# A Minibinder for a YCII-Related Domain-Containing Protein

The target is a YCII-related domain-containing protein from Streptomyces, and the binder is an 80-residue minibinder. Both the structures and the binding effects described here are computed predictions; none has been measured.

Target sequence: MYQPIQTWSQRDRTVPRMLILELAFTADATPERLAARPAHRQRLTRLHAEGRLVAAGPFADDSGAVLIFDVDRPGLEEIMAADPYYGTPGVRVHGVREWTPLVGPARGA

Starting binder sequence: QKTLEEIIREMLEAFMEIFEMLAKEGIISSELYEALQEMLQYRQDAIKEGNVEYVLEQFTVEDFREVLEALRRRYERRQQ

Folding the sequences together gives this model.
Amino acid sequence: MYQPIQTWSQRDRTVPRMLILELAFTADATPERLAARPAHRQRLTRLHAEGRLVAAGPFADDSGAVLIFDVDRPGLEEIMAADPYYGTPGVRVHGVREWTPLVGPARGA
Amino acid sequence: QKTLEEIIREMLEAFMEIFEMLAKEGIISSELYEALQEMLQYRQDAIKEGNVEYVLEQFTVEDFREVLEALRRRYERRQQ
Repeated sequence: MYQPIQTWSQRDRTVPRMLILELAFTADATPERLAARPAHRQRLTRLHAEGRLVAAGPFADDSGAVLIFDVDRPGLEEIMAADPYYGTPGVRVHGVREWTPLVGPARGA
Repeated sequence: QKTLEEIIREMLEAFMEIFEMLAKEGIISSELYEALQEMLQYRQDAIKEGNVEYVLEQFTVEDFREVLEALRRRYERRQQ
């Protein structure tokens, strides 16, 4: 039996909501943020492989970052608590917003 | 017979010895030292898992260079 194509509209009257986390960084990167950044990126890679992170990256001017998670708010709280990066000097949470993806990037083109 | 992975690992270990000394002297915080230790551990784990991106990149040296540069800027501001 072949794998069926997954569609949102066929199975679910409640559309999953994702969380967009926006971070702001101070103008000069702190040594703490930079030291925690490689382990943070490794954690993001694992979350992406698990399907819990959709995408993440800094703004082009390095003033902040956007991270898009496929988890609920308690799940995001657990993820952030497990990663010291978010508590380093020079990192602030600008906001967390719920988002309903109507169109998204293809995985593995 | 040393691989690039082994060379990078040995370089990171040497940097950790330096950072341990700096922490002992109170020049860097215990928090910063712990972040640097975690950074080493994640790289060693990635190397063991065969992560080609991690092995082929020189960002481990560049990451430490960026941390040192940020520390230098902080130190210079405090001395003024």

## 1. A70I

The first candidate makes one change to the starting design, which serves as the reference: A70I, in binder helix 4. It ranks far lower, so the starting design remains the reference. In that design, the small A70 side chain rests against target P31. With isoleucine in its place, the model no longer settles on a reliable bound arrangement. Isoleucine is much bulkier than alanine, so the likely problem is a lack of room beside P31.

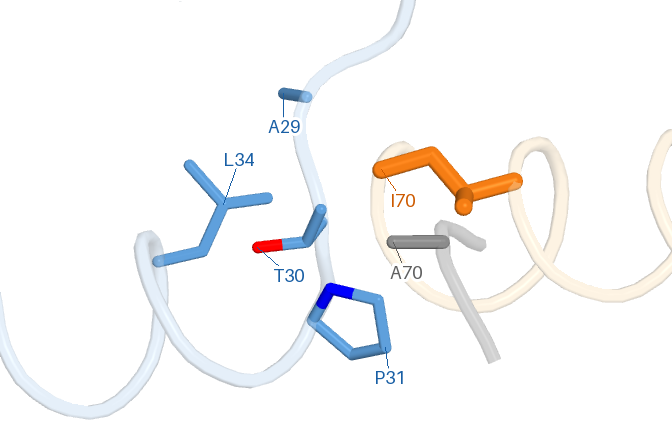
Close-up of A70I near target residues A29, T30, P31 and L34, with the old side chain in gray, the new one in orange and the target's residues in blue. Throughout, dashed lines are the polar contacts of just the one model drawn; the text goes by what most predictions agree on, which may be fewer bonds.

## 2. L36R, E49Q and R74Q

This candidate combines L36R and E49Q in helix 2 with R74Q in helix 4. It is expected to reduce affinity sharply, and the reference is kept. Before the changes, L36 sits against target A35, while R74 touches target P31 and forms a salt bridge with target E32. E49 has no steady contact with the target. Afterwards, none of the three has a dependable predicted position at the interface. Placing a charged arginine where leucine met a small nonpolar alanine may contribute, but three changes made together cannot be separated here.

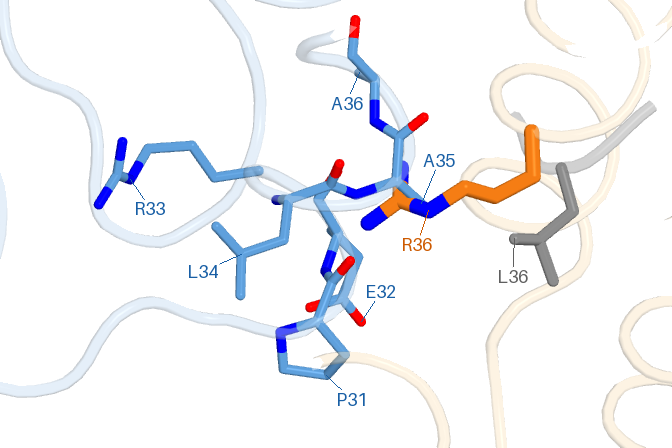
Close-up of L36R, laid onto the earlier design's pose, with target residues P31, E32, R33, L34, A35 and A36.

## 3. E66F

Here the single change is E66F, in helix 4. Predicted binding is greatly reduced, and the reference stays in place. The original E66 forms a salt bridge with target R37, pairing a negative side chain with a positive one. Phenylalanine has no charge to offer R37, and the prediction loses its confident binding mode. The lost charge pairing is a plausible reason, although the greater bulk of the aromatic ring could also matter.

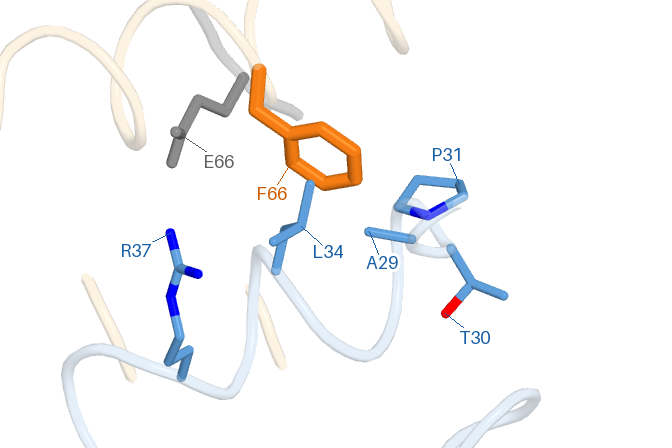
Close-up of E66F, laid onto the earlier design's pose, with target residues A29, T30, P31, L34 and R37.

## 4. A35N, A46G and V67S

The next candidate carries A35N and A46G in helix 2 and V67S in helix 4. It ranks far below the reference, which is retained. In the reference, the binder's A35 meets the target's own A35, and V67 lies against target L34 and A35. A46 makes no steady contact. With all three changes present, the modelled complex is no longer reliable. Two nonpolar contacts have been given polar side chains, a poor match for target alanine and leucine, but the result does not show which change matters most.

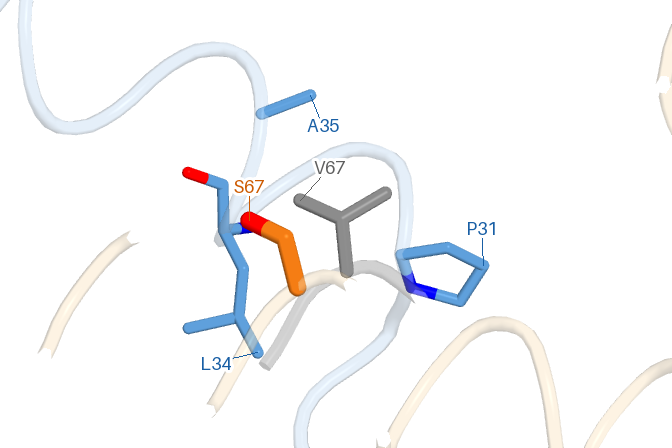
Close-up of V67S with target residues P31, L34 and A35.

## 5. E38Y

E38Y changes one residue in helix 2. The candidate ranks lower, though this time the bound arrangement survives, and the reference is not replaced. E38 originally touches target A39 and forms a salt bridge with target R43. Y38 keeps the A39 contact, adds target P84 and forms a hydrogen bond to R43, while the neighboring binder residue M39 gains contact with target A35. The new contacts do not make up for the change in the prediction. One possible reason is that neutral tyrosine cannot match the charge pairing glutamate offers R43.

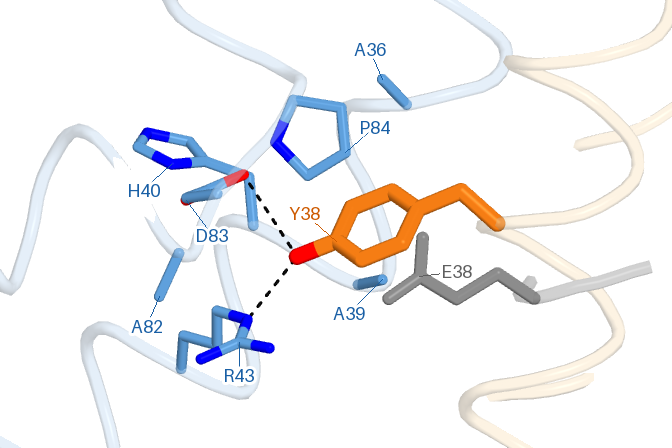
Close-up of E38Y with target residues A36, A39, H40, R43, A82, D83 and P84.

## 6. L32E, R43L and V67A

Three changes arrive together: L32E and R43L in helix 2, and V67A in helix 4. Affinity is expected to fall sharply, so the reference carries forward untouched. L32 had been in contact with target P31 and E32, V67 with target L34 and A35, and R43 had only grazed target P38. No trustworthy bound pose remains to show what the new side chains do. L32E does put a negative charge near the negatively charged E32 of the target, which may be unfavorable, but the separate contributions are unknown.

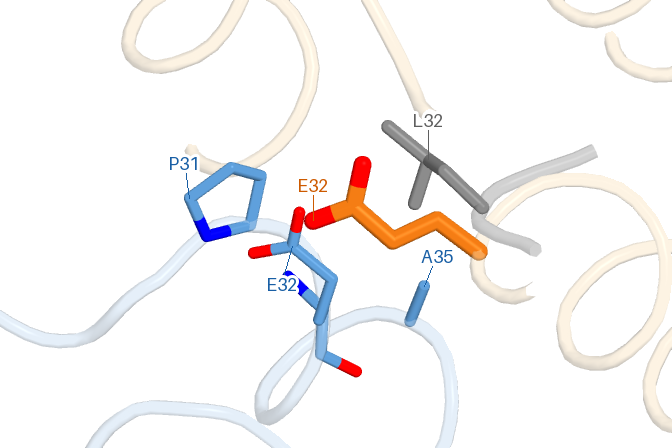
Close-up of L32E, laid onto the earlier design's pose, with target residues P31, E32 and A35.

## 7. L36G, E38L and R74A

This candidate pairs L36G and E38L in helix 2 with R74A in helix 4. Predicted binding is much reduced, and the reference holds its place. Together, the changes remove a leucine that contacts target A35, a glutamate that pairs with target R43 and an arginine that pairs with target E32. The prediction then fails to place the binder with confidence. Losing nonpolar surface and two charged partners at once offers a reasonable explanation, without assigning the loss to any one position.

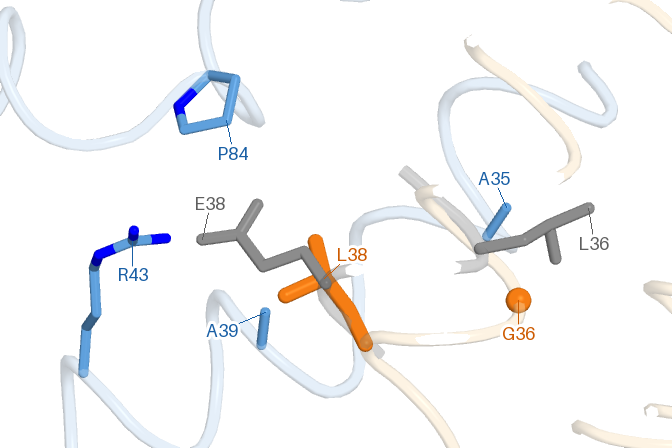
Close-up of E38L and L36G with target residues A35, A39, R43 and P84.

## 8. V67L

V67L is a single change in helix 4. The candidate ranks higher than the starting design and becomes the new reference. V67 touches target L34 and A35; L67 instead touches P31 and L34. Around it, D63 gains salt bridges with target R37 and R41, and E66 gains contact with L34. There are losses too: the binder's A35 no longer meets target A35, and E38 gives up both A39 and its salt bridge with R43. Leucine is larger than valine and equally nonpolar, which suits proline and leucine on the target and may help explain the predicted gain.

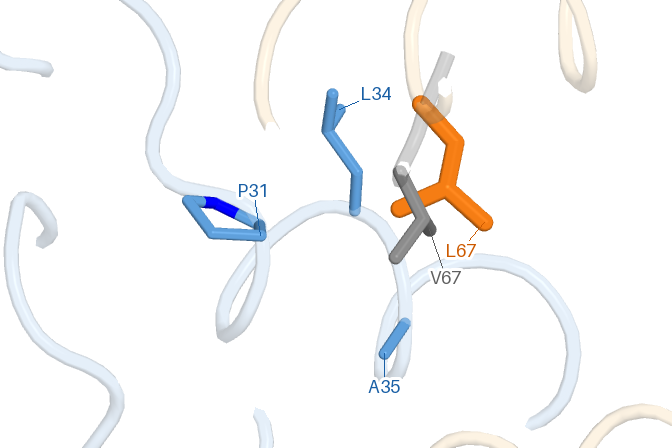
Close-up of V67L with target residues P31, L34 and A35.

## 9. L22F

L22F lies in helix 1, away from the target. Predicted binding is essentially unchanged, and the V67L design stays as the reference. Neither L22 nor F22 makes a steady contact with the target. With no direct interaction gained or lost, the neutral result is unsurprising.

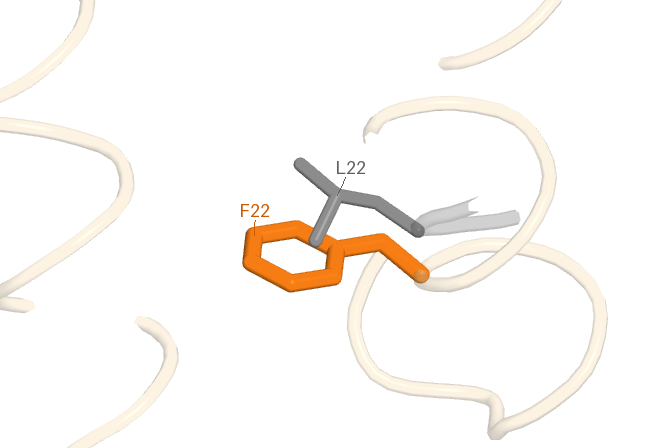
Close-up of L22F, where no target residue is close enough to be drawn.

## 10. I28V, Y54L and Q58I

This candidate combines I28V, in a loop, with Y54L and Q58I, both in helix 3. Predicted binding is improved, and all three changes pass into the new reference. Residue 28 has no steady target contact before or after. Y54 had hydrogen-bonded to target Q42, whereas L54 only grazes it; I58 now makes the fuller contact with Q42 that Q58 lacked. Elsewhere, S29 gains a hydrogen bond to target E32, and the binder's A35 now meets target A35 and A36, while L67 lets go of L34. The added nonpolar contact may outweigh the lost hydrogen bond, but the three changes share the credit.

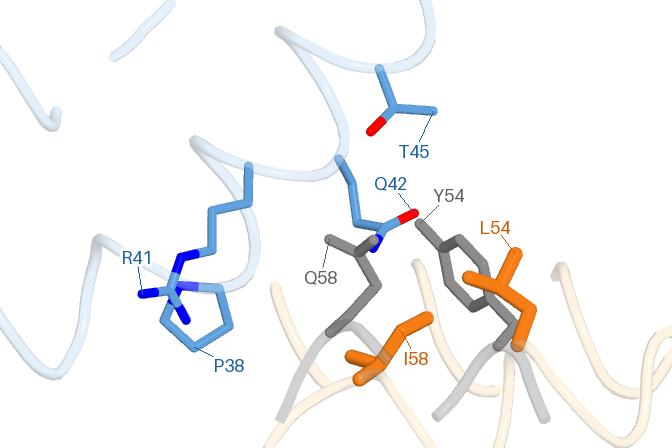
Close-up of Q58I and Y54L with target residues P38, R41, Q42 and T45.

## 11. A70N

A70N returns to the helix 4 position that faces target P31. The candidate ranks far lower, and the reference is unchanged. N70 still touches P31 and adds L34, and E31 of the binder gains contact with target P89. Against this, I58 loses Q42, and D63 loses its salt bridges with R37 and R41. Asparagine is larger than alanine as well as polar, so it may disturb a closely fitted spot and, with it, contacts farther away.

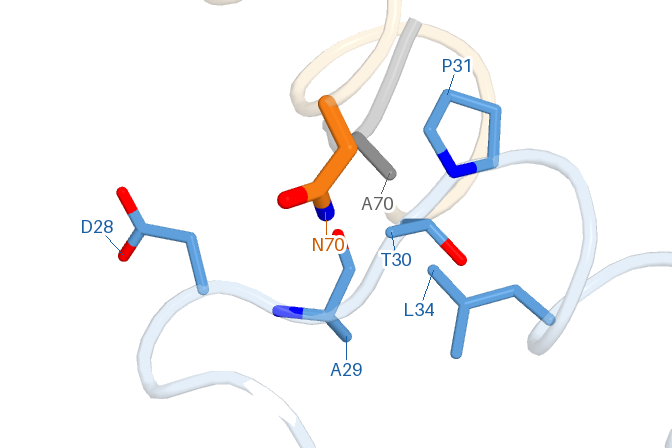
Close-up of A70N with target residues D28, A29, T30, P31 and L34.

## 12. R9E

R9E reverses a charge in helix 1. The candidate is expected to enhance affinity, and it becomes the new reference. Neither R9 nor E9 has a steady contact with the target, so the interface does not explain the gain. An indirect effect is possible, but its nature remains open.

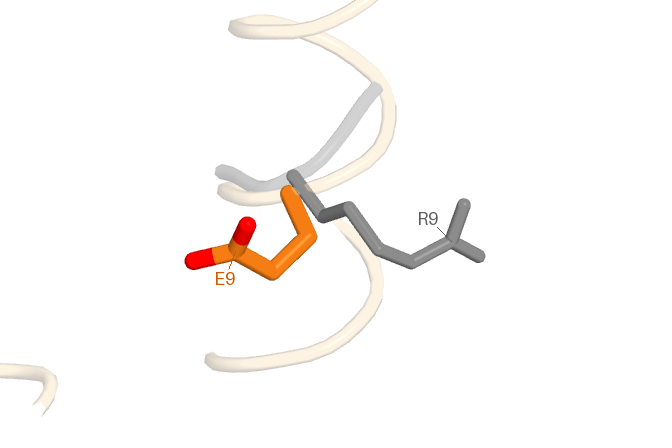
Close-up of R9E, where no target residue is close enough to be drawn.

## 13. L36R

L36R now appears alone, in helix 2. Predicted binding drops steeply, and the reference is kept. L36 had been resting against target A35; with arginine there, the model gives no dependable bound arrangement. A charged side chain is a poor substitute for leucine beside a nonpolar alanine, and here no other change clouds the comparison.

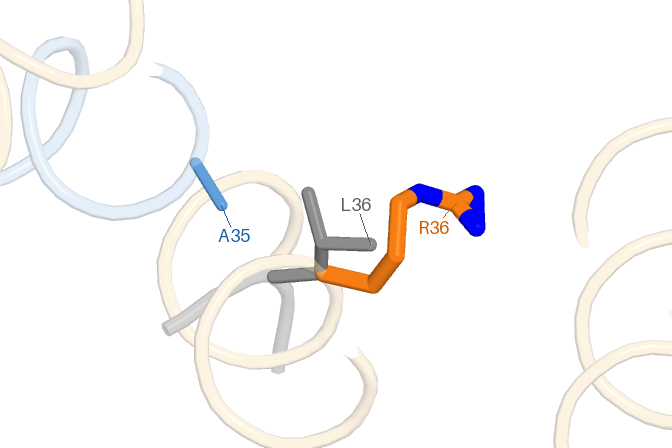
Close-up of L36R, laid onto the earlier design's pose, with target residue A35.

## 14. L32R

L32R, also in helix 2, is tested by itself. It ranks far below the reference, which does not change. L32 contacts target P31, and replacing it with arginine leaves the binding mode uncertain. Although target E32 is nearby and carries the opposite charge, that possible attraction does not rescue the prediction. Losing a nonpolar side chain beside proline is the simplest explanation.

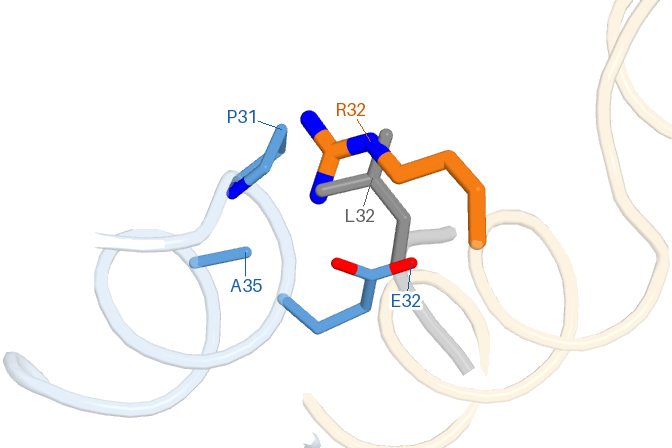
Close-up of L32R with target residues P31, E32 and A35.

## 15. L71N

In helix 4, L71N replaces another leucine that meets target P31. Affinity is expected to be strongly reduced, and the reference remains as it was. The model does not hold N71 in a reliable interface. Asparagine is polar and offers less nonpolar surface to P31, which probably weakens this part of the contact.

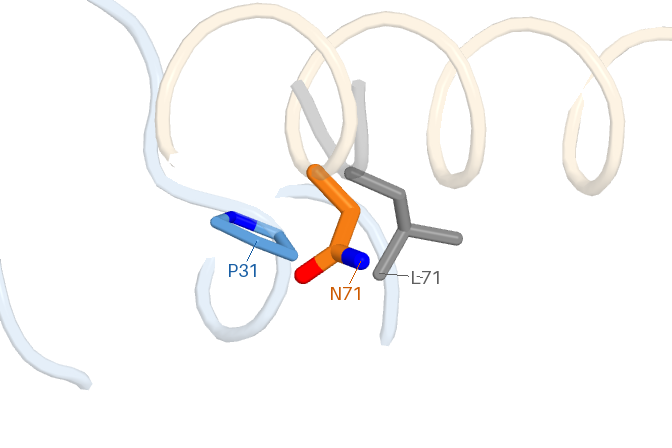
Close-up of L71N with target residue P31.

## 16. R74Q

R74Q isolates a change in helix 4. Predicted binding is about the same, so the reference is not updated. R74 touches target P31 and forms a salt bridge with target E32. Q74 keeps the P31 contact but, being neutral, loses the salt bridge, while S29 gains contact with E32. The retained P31 contact may be enough to offset the loss, which suggests that this salt bridge is not essential in the model.

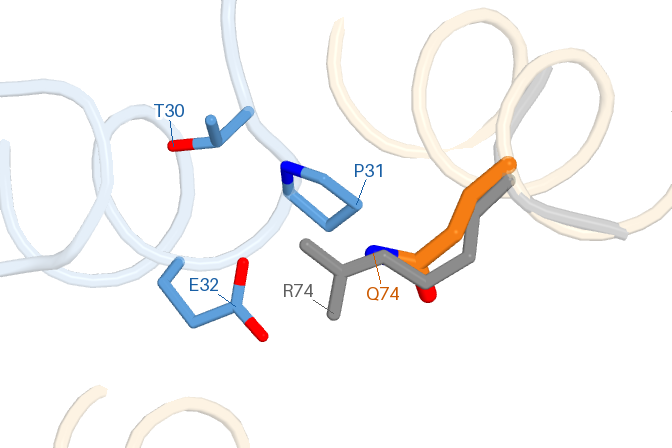
Close-up of R74Q with target residues T30, P31 and E32.

## 17. S29A, L32Y and L71M

This candidate brings together S29A in a loop, L32Y in helix 2 and L71M in helix 4. It ranks far lower, leaving the reference in place. A29 still hydrogen-bonds to target E32 through its backbone and also touches it. Y32 gives up P31 for E32, P84 and T88, and its side chain hydrogen-bonds to the backbone of target G87. M71 keeps P31. Several new contacts form, including F19 with A35, I58 with P38 and L67 with L34, yet the binder's A35 and L36 both lose target A35, and E38 loses A39. The bulkier, more polar tyrosine may shift helix 2 away from its earlier contacts, though the combination leaves this unproven.

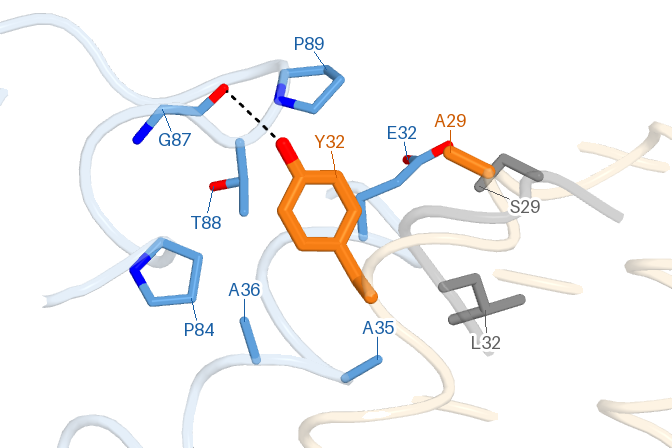
Close-up of L32Y and S29A with target residues E32, A35, A36, P84, G87, T88 and P89.

## 18. Y42D, L71M and R74Y

The changes here are Y42D in helix 2, with L71M and R74Y in helix 4. Predicted binding is greatly reduced, and the reference stands. Y42 had touched target A39 and Q42, L71 had touched P31, and R74 had both touched P31 and paired with E32. None of the replacements has a reliable modelled position. Swapping aromatic tyrosine for small, charged aspartate removes much of the surface facing A39 and Q42, a possible cause that cannot be separated from the other two changes.

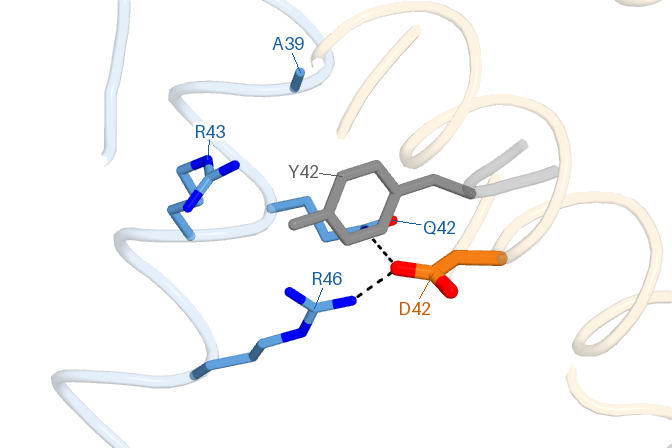
Close-up of Y42D with target residues A39, Q42, R43 and R46.

## The final design

The best design overall is the R9E candidate, which also carries V67L, I28V, Y54L and Q58I. It ranks far higher than the starting design in the predictions.

Final binder sequence: QKTLEEIIEEMLEAFMEIFEMLAKEGIVSSELYEALQEMLQYRQDAIKEGNVELVLEIFTVEDFRELLEALRRRYERRQQ

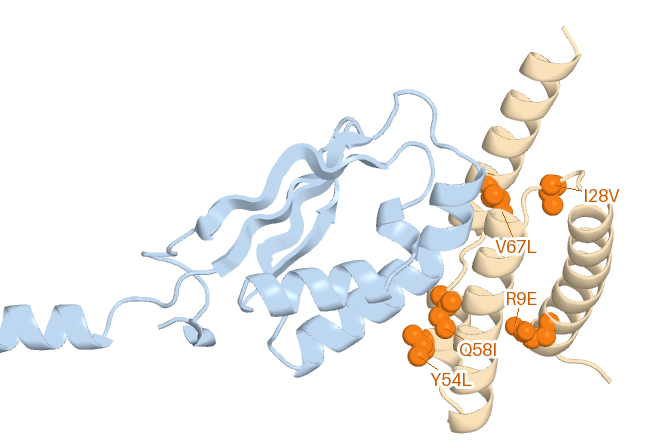
The whole final complex, with the target in pale blue, the binder in pale orange and the side chains that differ from the start shown as orange spheres.

## What this target wants from a binder

The predictions favor a nonpolar core built from binder helices 2 and 4 against target P31, A35 and their neighbors. Leucine suits positions 32, 36 and 71: arginine at 32 or 36, and asparagine at 71, each fail badly on their own. Tyrosine at 32 and methionine at 71 appear only in combinations that rank far lower, so neither is settled. Position 67 favors leucine over valine, while position 70 favors small alanine over either isoleucine or asparagine.

Around this core, the target's arginines favor acidic partners. E66 pairs with R37, and its replacement by phenylalanine is strongly disfavored. D63 pairs with R37 and R41 in the final model, but it was never changed. E38 is preferred to tyrosine near R43, although the V67L candidate improved even while that salt bridge was absent. At position 74, glutamine does as well as arginine, so pairing with E32 seems optional.

At the edge, I58 against Q42 belongs to a favorable combination, and Y42 is best kept until it is tested alone. The predictions advise against putting charge into the nonpolar core, adding bulk at position 70, or trading established contacts for a larger number of new ones. R9E adds a caution: a change far from the target can alter the prediction for reasons the contacts do not reveal.